Substitutions in a minibinder against thioredoxin

The target is thioredoxin from Magnetococcaceae.

Target sequence: MGYIEDITELQFENRVLDVGQPVLVKFWAEWCGNSRRMIPVLEEVAQQIHPAVQVVRMNIDHSPNLPGRFGVRGVPVFMLFDQGRIRDLRTGVMDEGEFTQWVEALIG

Starting binder, 73 residues: DELEGYEPERAESVKNPKTGKEYLVIIHFNKKKKKVAISYVEKSDIFGKFGYKFADESKEKELYEEVLKELLN

Computed backbone of the complex, before any changes:
Amino acid sequence: MGYIEDITELQFENRVLDVGQPVLVKFWAEWCGNSRRMIPVLEEVAQQIHPAVQVVRMNIDHSPNLPGRFGVRGVPVFMLFDQGRIRDLRTGVMDEGEFTQWVEALIG
Amino acid sequence: DELEGYEPERAESVKNPKTGKEYLVIIHFNKKKKKVAISYVEKSDIFGKFGYKFADESKEKELYEEVLKELLN
């Protein structure tokens, strides 16, 4: 977990929008098996893309307003921001290779 | 909950060059009902009111152009 920061929605501007390097955001919940299955995948990907890409996660039960406004109902949802601009999003499970390819395509 | 049954599929940022305002734009689909929704919000007002527009899935391009007209006005 050393490469993934937990944030609340009140930190979204400072930790995601006002950041000059790419930020990968995972929306997640304790109750979702698919979200839990992505924990080891995200840990591996975060380590591989560190420090070029910051990785944060937001628990949708603890931060209920902003995720719902983005249309995040099911989890996991991943959003990639670069210099405060959203580049893409993905929903659901990805394996490590799919995930890494997706991130590198958007940054590279 | 206007987005019940929708899932977000694509997203991007849009900047109005006249005002400098930047917007987050998210495109959502309800595949069961074959509907598309586009939500948008000004980046500097992320906790403010989101805009929403809805159409049949086949009208996604027209809907997106409608959103752009509003945001770039």

All structures and outcomes here are computed predictions, not measurements.

1. How does E22→Q/L24→M affect the predicted bound state? It is greatly destabilised relative to the reference, the best design so far, which is initially the starting binder. On the reference's second strand, E22 forms a salt bridge with target R85, and L24 rests against target F70 and F81. Glutamine gives up the charge and methionine is more flexible, so either could contribute. No reliable pose emerges.

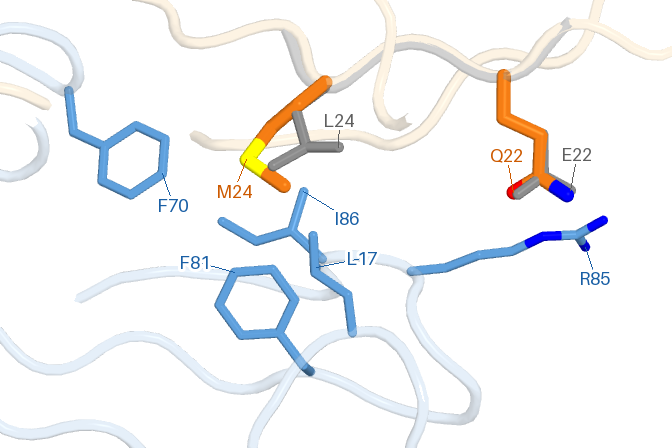
E22→Q/L24→M is overlaid on the earlier pose near target F70, F81 and R85, with old side chains gray, new ones orange and target residues blue. Here and below, any dashes link polar atoms that lie close in one sampled model; the text counts only contacts that most of the models share.

2. Would D1→E/F47→E help or hurt the modelled interaction? It hurts badly. In the reference, D1 pairs with target R73, and loop residue F47 lies against target E9. The first substitution keeps its charge, but the second brings one acid near another, a plausible source of repulsion. The candidate's placement is too uncertain to confirm this.

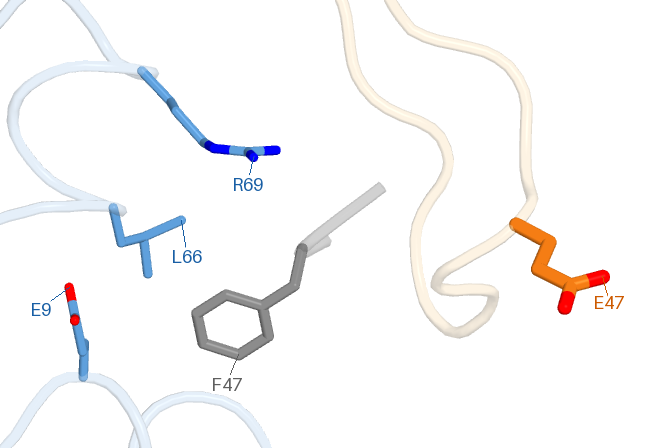
F47→E is overlaid on the earlier pose beside target E9, L66 and R69.

3. Is predicted binding gained or reduced with E9→I/F47→Y? It is sharply reduced. Binder position 9, on the first strand, loses its faint contact with target L89. Y47 hydrogen-bonds to the backbone of target E9 and L10 but lacks the backbone hydrogen bond that F47 makes to target R69. That may be a poor trade, though the two substitutions cannot be separated.

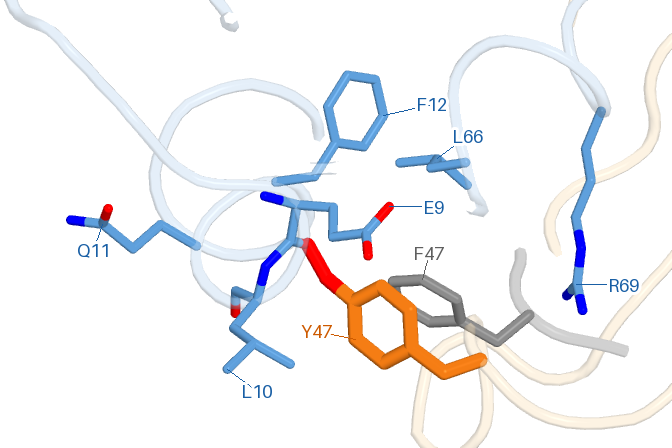
F47→Y is shown with target E9, L10, L66 and R69.

4. What is the net effect of altering the reference to give P8→H/K43→S? A net loss in expected binding. On the first strand, P8 sits against target G71 and L89, whereas H8 hydrogen-bonds to the backbone of target F70 and G71 and meets V72, V77 and L89. In the loop, the short S43 only grazes target L17, where lysine leans on both L17 and G84. Binder A11, I46 and F47 also lose packing, which may outweigh the new contacts.

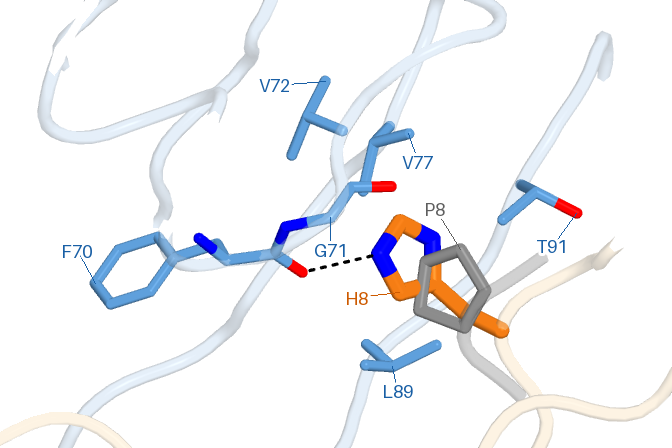
P8→H is shown with target F70, G71, V72, V77 and L89.

5. In which direction does computed binding move with E22→D/F50→W? Upward, and this candidate becomes the reference. The shorter D22 keeps the salt bridge to target R85 and now packs against it too. Loop residue W50 covers target R69 and F70 as phenylalanine does, but with a broader ring, while binder I46 shifts from target F70 to L66. Retaining each position's chemistry while adjusting its fit probably helps.

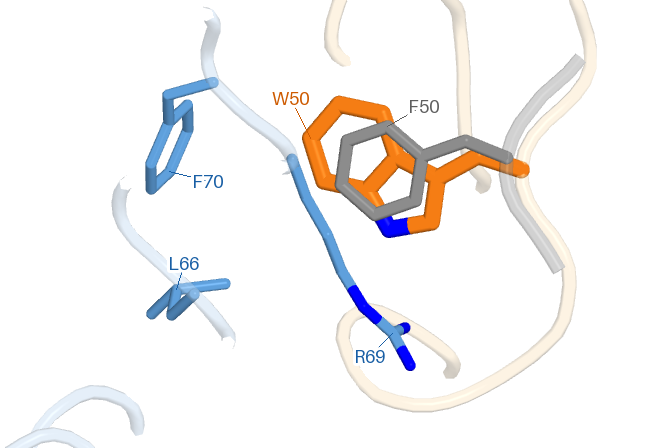
F50→W is shown with target L66, R69 and F70.

6. What does A11→F/I46→A do to the modelled bound state? It destabilises it severely, leaving no dependable pose. The reference's small A11 fits against target I86 and L89, where a ring may lack room. Its I46 reaches from the loop to target F12, E13, L17 and L66, a largely hydrophobic patch that alanine would probably leave uncovered.

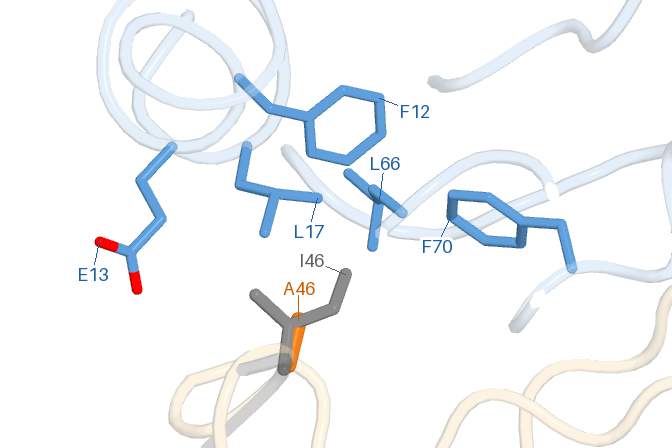
I46→A is overlaid on the earlier pose near target F12, E13, L17 and L66.

7. Is A11→Y/S13→Y/V14→W expected to help or hurt? It hurts greatly, and the candidate cannot be docked with confidence. All three positions are on the first strand. In the reference, A11 meets target I86 and L89, S13 pairs backbone to backbone with target I86, and V14 skims target R85. Three large aromatics may prevent the strands from approaching closely enough to pair.

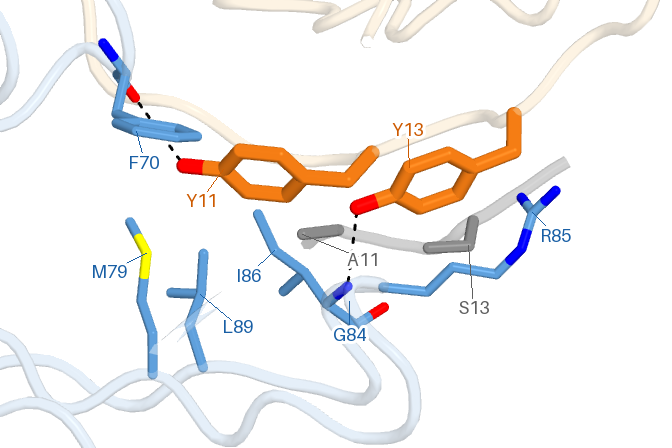
A11→Y/S13→Y is shown with target F70, R85, I86 and L89.

8. Does S13→E/F47→D gain or lose predicted binding? It loses a great deal. The reference's S13 also hydrogen-bonds to the backbone of target I86 through its side chain, which glutamate is poorly suited to copy. Aspartate at binder position 47 removes a ring from target E9 and L66 and again brings like charges together. With no convincing pose, both explanations are tentative.

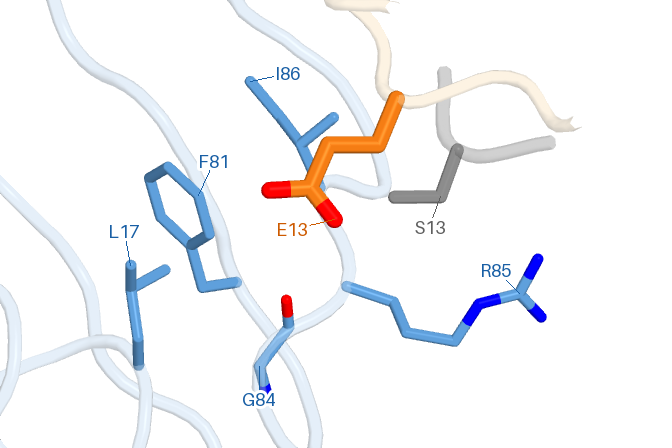
S13→E is overlaid on the earlier pose near target G84, R85 and I86.

9. What is the net result of giving the reference D22→L/I46→N? A loss in computed binding, along with a different pose. L22 cannot form the salt bridge to target R85 and merely brushes target E13. Polar N46 leaves the patch around target F12, L17 and L66 and scarcely reaches target N65. Swapping charged for oily and oily for polar seems to remove two anchors.

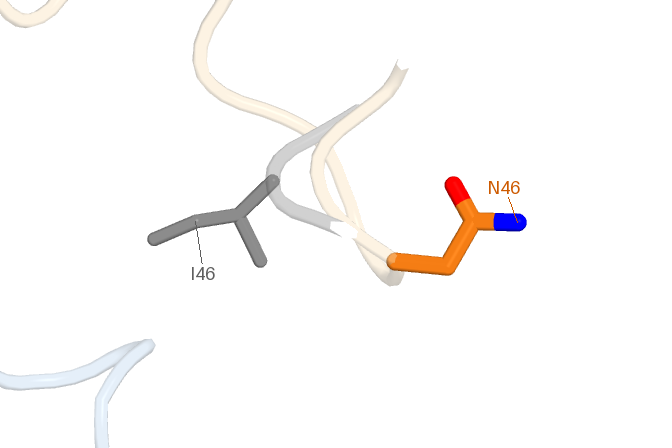
I46→N is shown with the old binder overlaid on the new pose and no target residue near enough to draw.

10. Which way does predicted binding go with L24→W/I46→L/K49→E? Steeply downward. W24 adds contacts with target F12, L17 and I86 and a hydrogen bond to the backbone of G84. L46 keeps only target F12 and L66, and binder loop position 49 has no lasting contact before or after. Meanwhile, binder S13 loses its backbone pairing with target I86. The bulky indole may wedge the strands apart, although it is not tested alone.

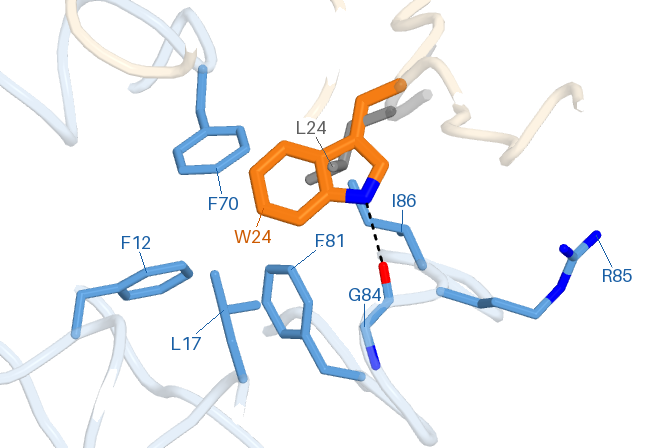
L24→W is shown with target F12, L17, F70, F81, G84 and I86.

11. How would you describe the impact of L3→Y/F47→Y on the computed bound state? It is destabilised. Binder loop position 3 is peripheral, just grazing target R73 with either side chain. Y47 turns from target L66 to hydrogen-bond with the backbone of target E9, L10, F12 and E13. Binder positions 46 and 47 both lose their backbone bonds to target R69, suggesting that the new bonds draw the loop off its anchor.

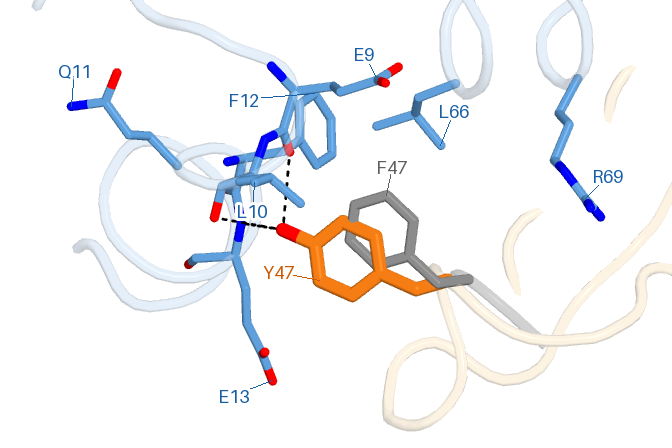
F47→Y is shown with target E9, L10, F12, E13, L66 and R69.

12. Does L24→Y/F47→Y help or hurt in the prediction? It helps, and both substitutions enter the reference. Y24 keeps leucine's contacts with target F70 and F81, adds R85 and I86, and hydrogen-bonds to the backbone of G84. This time Y47 rests on target L66 and R69 and retains its backbone bond to R69. Candidate 11 also carries Y47, so the difference probably lies in its partner substitution and in how the loop settles.

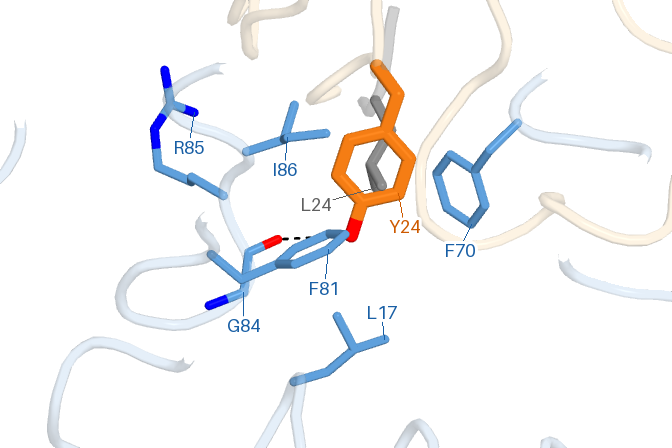
L24→Y is shown with target F70, F81, G84, R85 and I86.

13. Is modelled binding gained or reduced with P8→H/S13→M? It is heavily reduced, and no trustworthy pose remains. The reference's P8 nestles against target G71 and L89, with a backbone hydrogen bond to T91. Histidine removes proline's rigidity, and methionine removes the S13 hydroxyl beside target I86. Together they may loosen the first strand at two points.

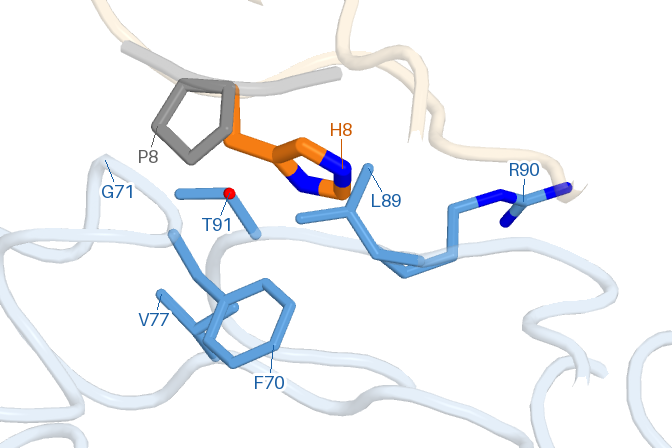
P8→H is overlaid on the earlier pose near target G71, L89 and T91.

14. What is the net effect of I46→L/E57→Y? A gain in predicted binding, making this the reference. Where isoleucine contacts target F12 and L66, L46 contacts L66 and F70, still with a backbone bond to R69. Binder loop position 57 stays clear of the target. Leucine's branching may suit the patch in this setting, but its presence in candidate 10 shows that it does not guarantee a gain.

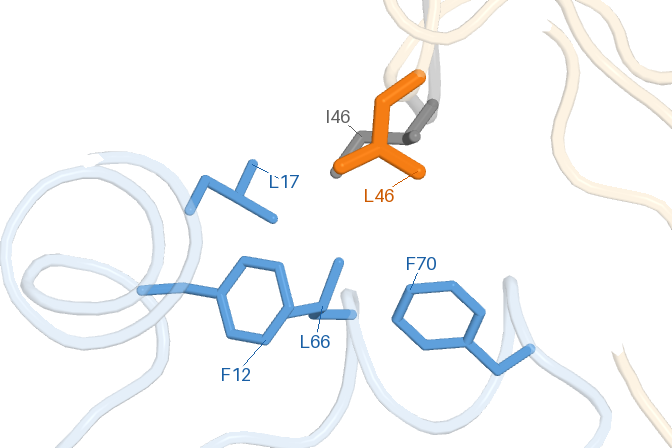
I46→L is shown with target F12, L17, L66 and F70.

15. In which direction does E9→Q/K43→R/S44→K shift expected binding? Upward, and all three are carried forward. R43 lies on target G84 as lysine does, and adds hydrogen bonds to the backbone of target Q83 and G84. Binder Q9 still only skims target L89, and loop position 44 makes no sustained contact. Arginine's multiple hydrogen-bond donors are a likely explanation, though removing an acid and adding a base could also matter.

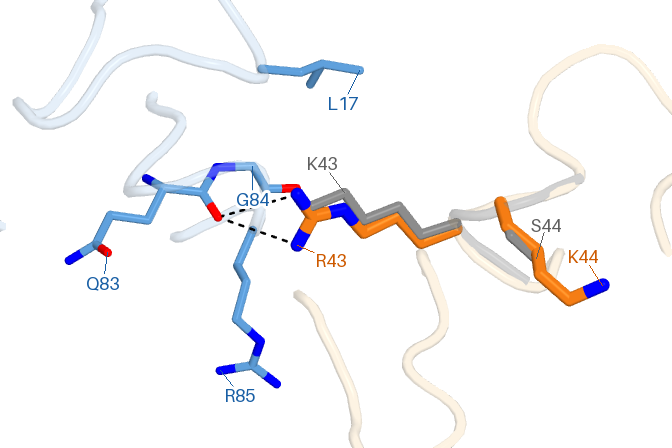
K43→R/S44→K is shown with target L17, Q83, G84 and R85.

16. How does the predicted bound state respond to Q9→D/Y24→E/L46→D? It is strongly destabilised, and the pose shifts. Binder D9 lies near the like-charged target D88. E24 still meets target F70 and I86, but its hydrogen bond moves from G84 to I86. D46 keeps the backbone bond to target R69 yet loses all packing on F12, L66 and F70. Placing acids against this hydrophobic surface is probably costly.

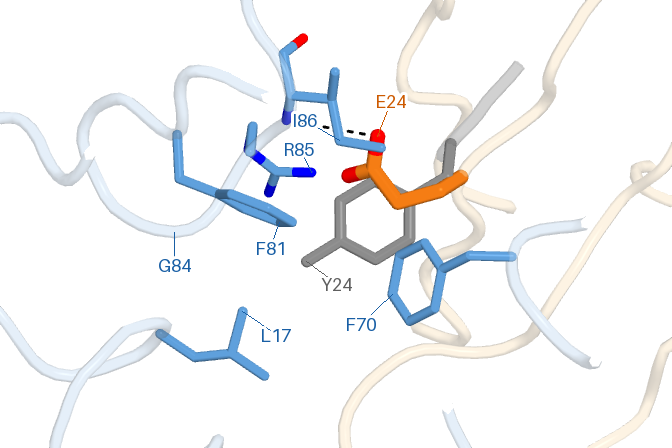
Y24→E is shown with target F70, F81, G84 and I86.

17. Would L3→V/E12→M help or hurt the computed interaction? Neither, really, so the reference stays. Binder V3 lightly touches target R73, much as leucine does, and first-strand position 12 only grazes target I86 before and after. Both seem too peripheral to matter much. Binder P8 loses its hydrogen bond to target T91 without evident cost.

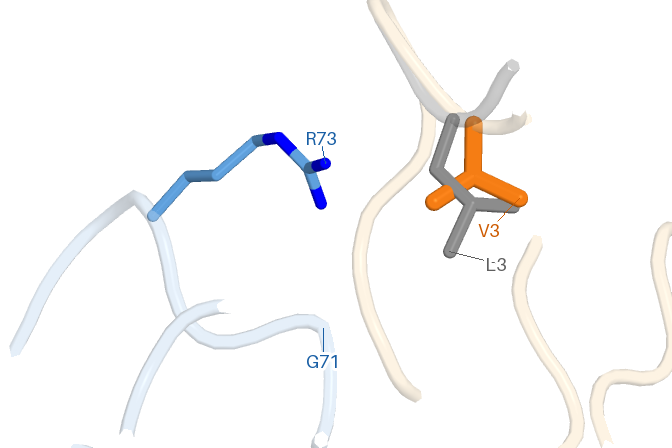
L3→V is shown with target G71 and R73.

The best design overall is candidate 15, which carries E9→Q/E22→D/L24→Y/K43→R/S44→K/I46→L/F47→Y/F50→W/E57→Y. Its interface is modelled with confidence, and it is predicted to bind far better than the starting binder.

Final sequence: DELEGYEPQRAESVKNPKTGKDYYVIIHFNKKKKKVAISYVERKDLYGKWGYKFADYSKEKELYEEVLKELLN

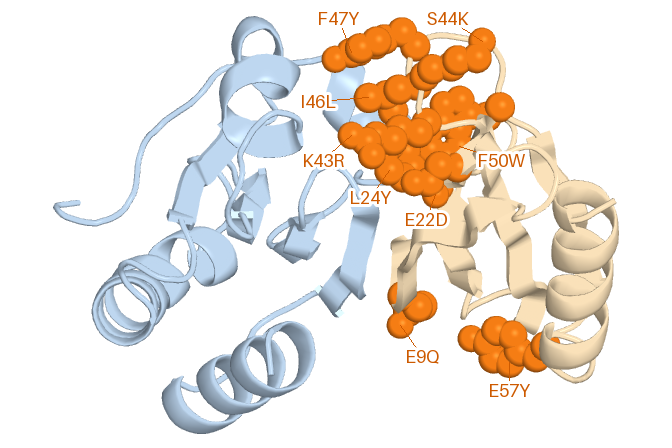
The final complex shows the target in pale blue, the binder in pale orange and side chains that differ from the start as orange spheres.

What, then, does this target want from a binder? Since substitutions come in groups, each preference is an inference. Along target R85 to L89, the predictions favor a closely paired strand with compact side chains: binder P8, A11 and S13. They also favor acids at binder positions 1 and 22, facing target R73 and R85.

The hydrophobic surface around target F12, L66 and F70 suits oily and aromatic side chains: binder Y24, I26, L46, Y47 and W50. Hydrogen bonds secure its edges, from binder Y24 to target G84, from binder R43 to target Q83 and G84, and from the backbone of binder residues 46 to 48 to target R69.

The predictions disfavor bulky residues at binder positions 8, 11 and 13, loss of the charge at 22, small or polar residues at 46, and acids at 24 or 47. They also argue against extra contacts that come at the expense of the strand pairing or the loop's hold on target R69.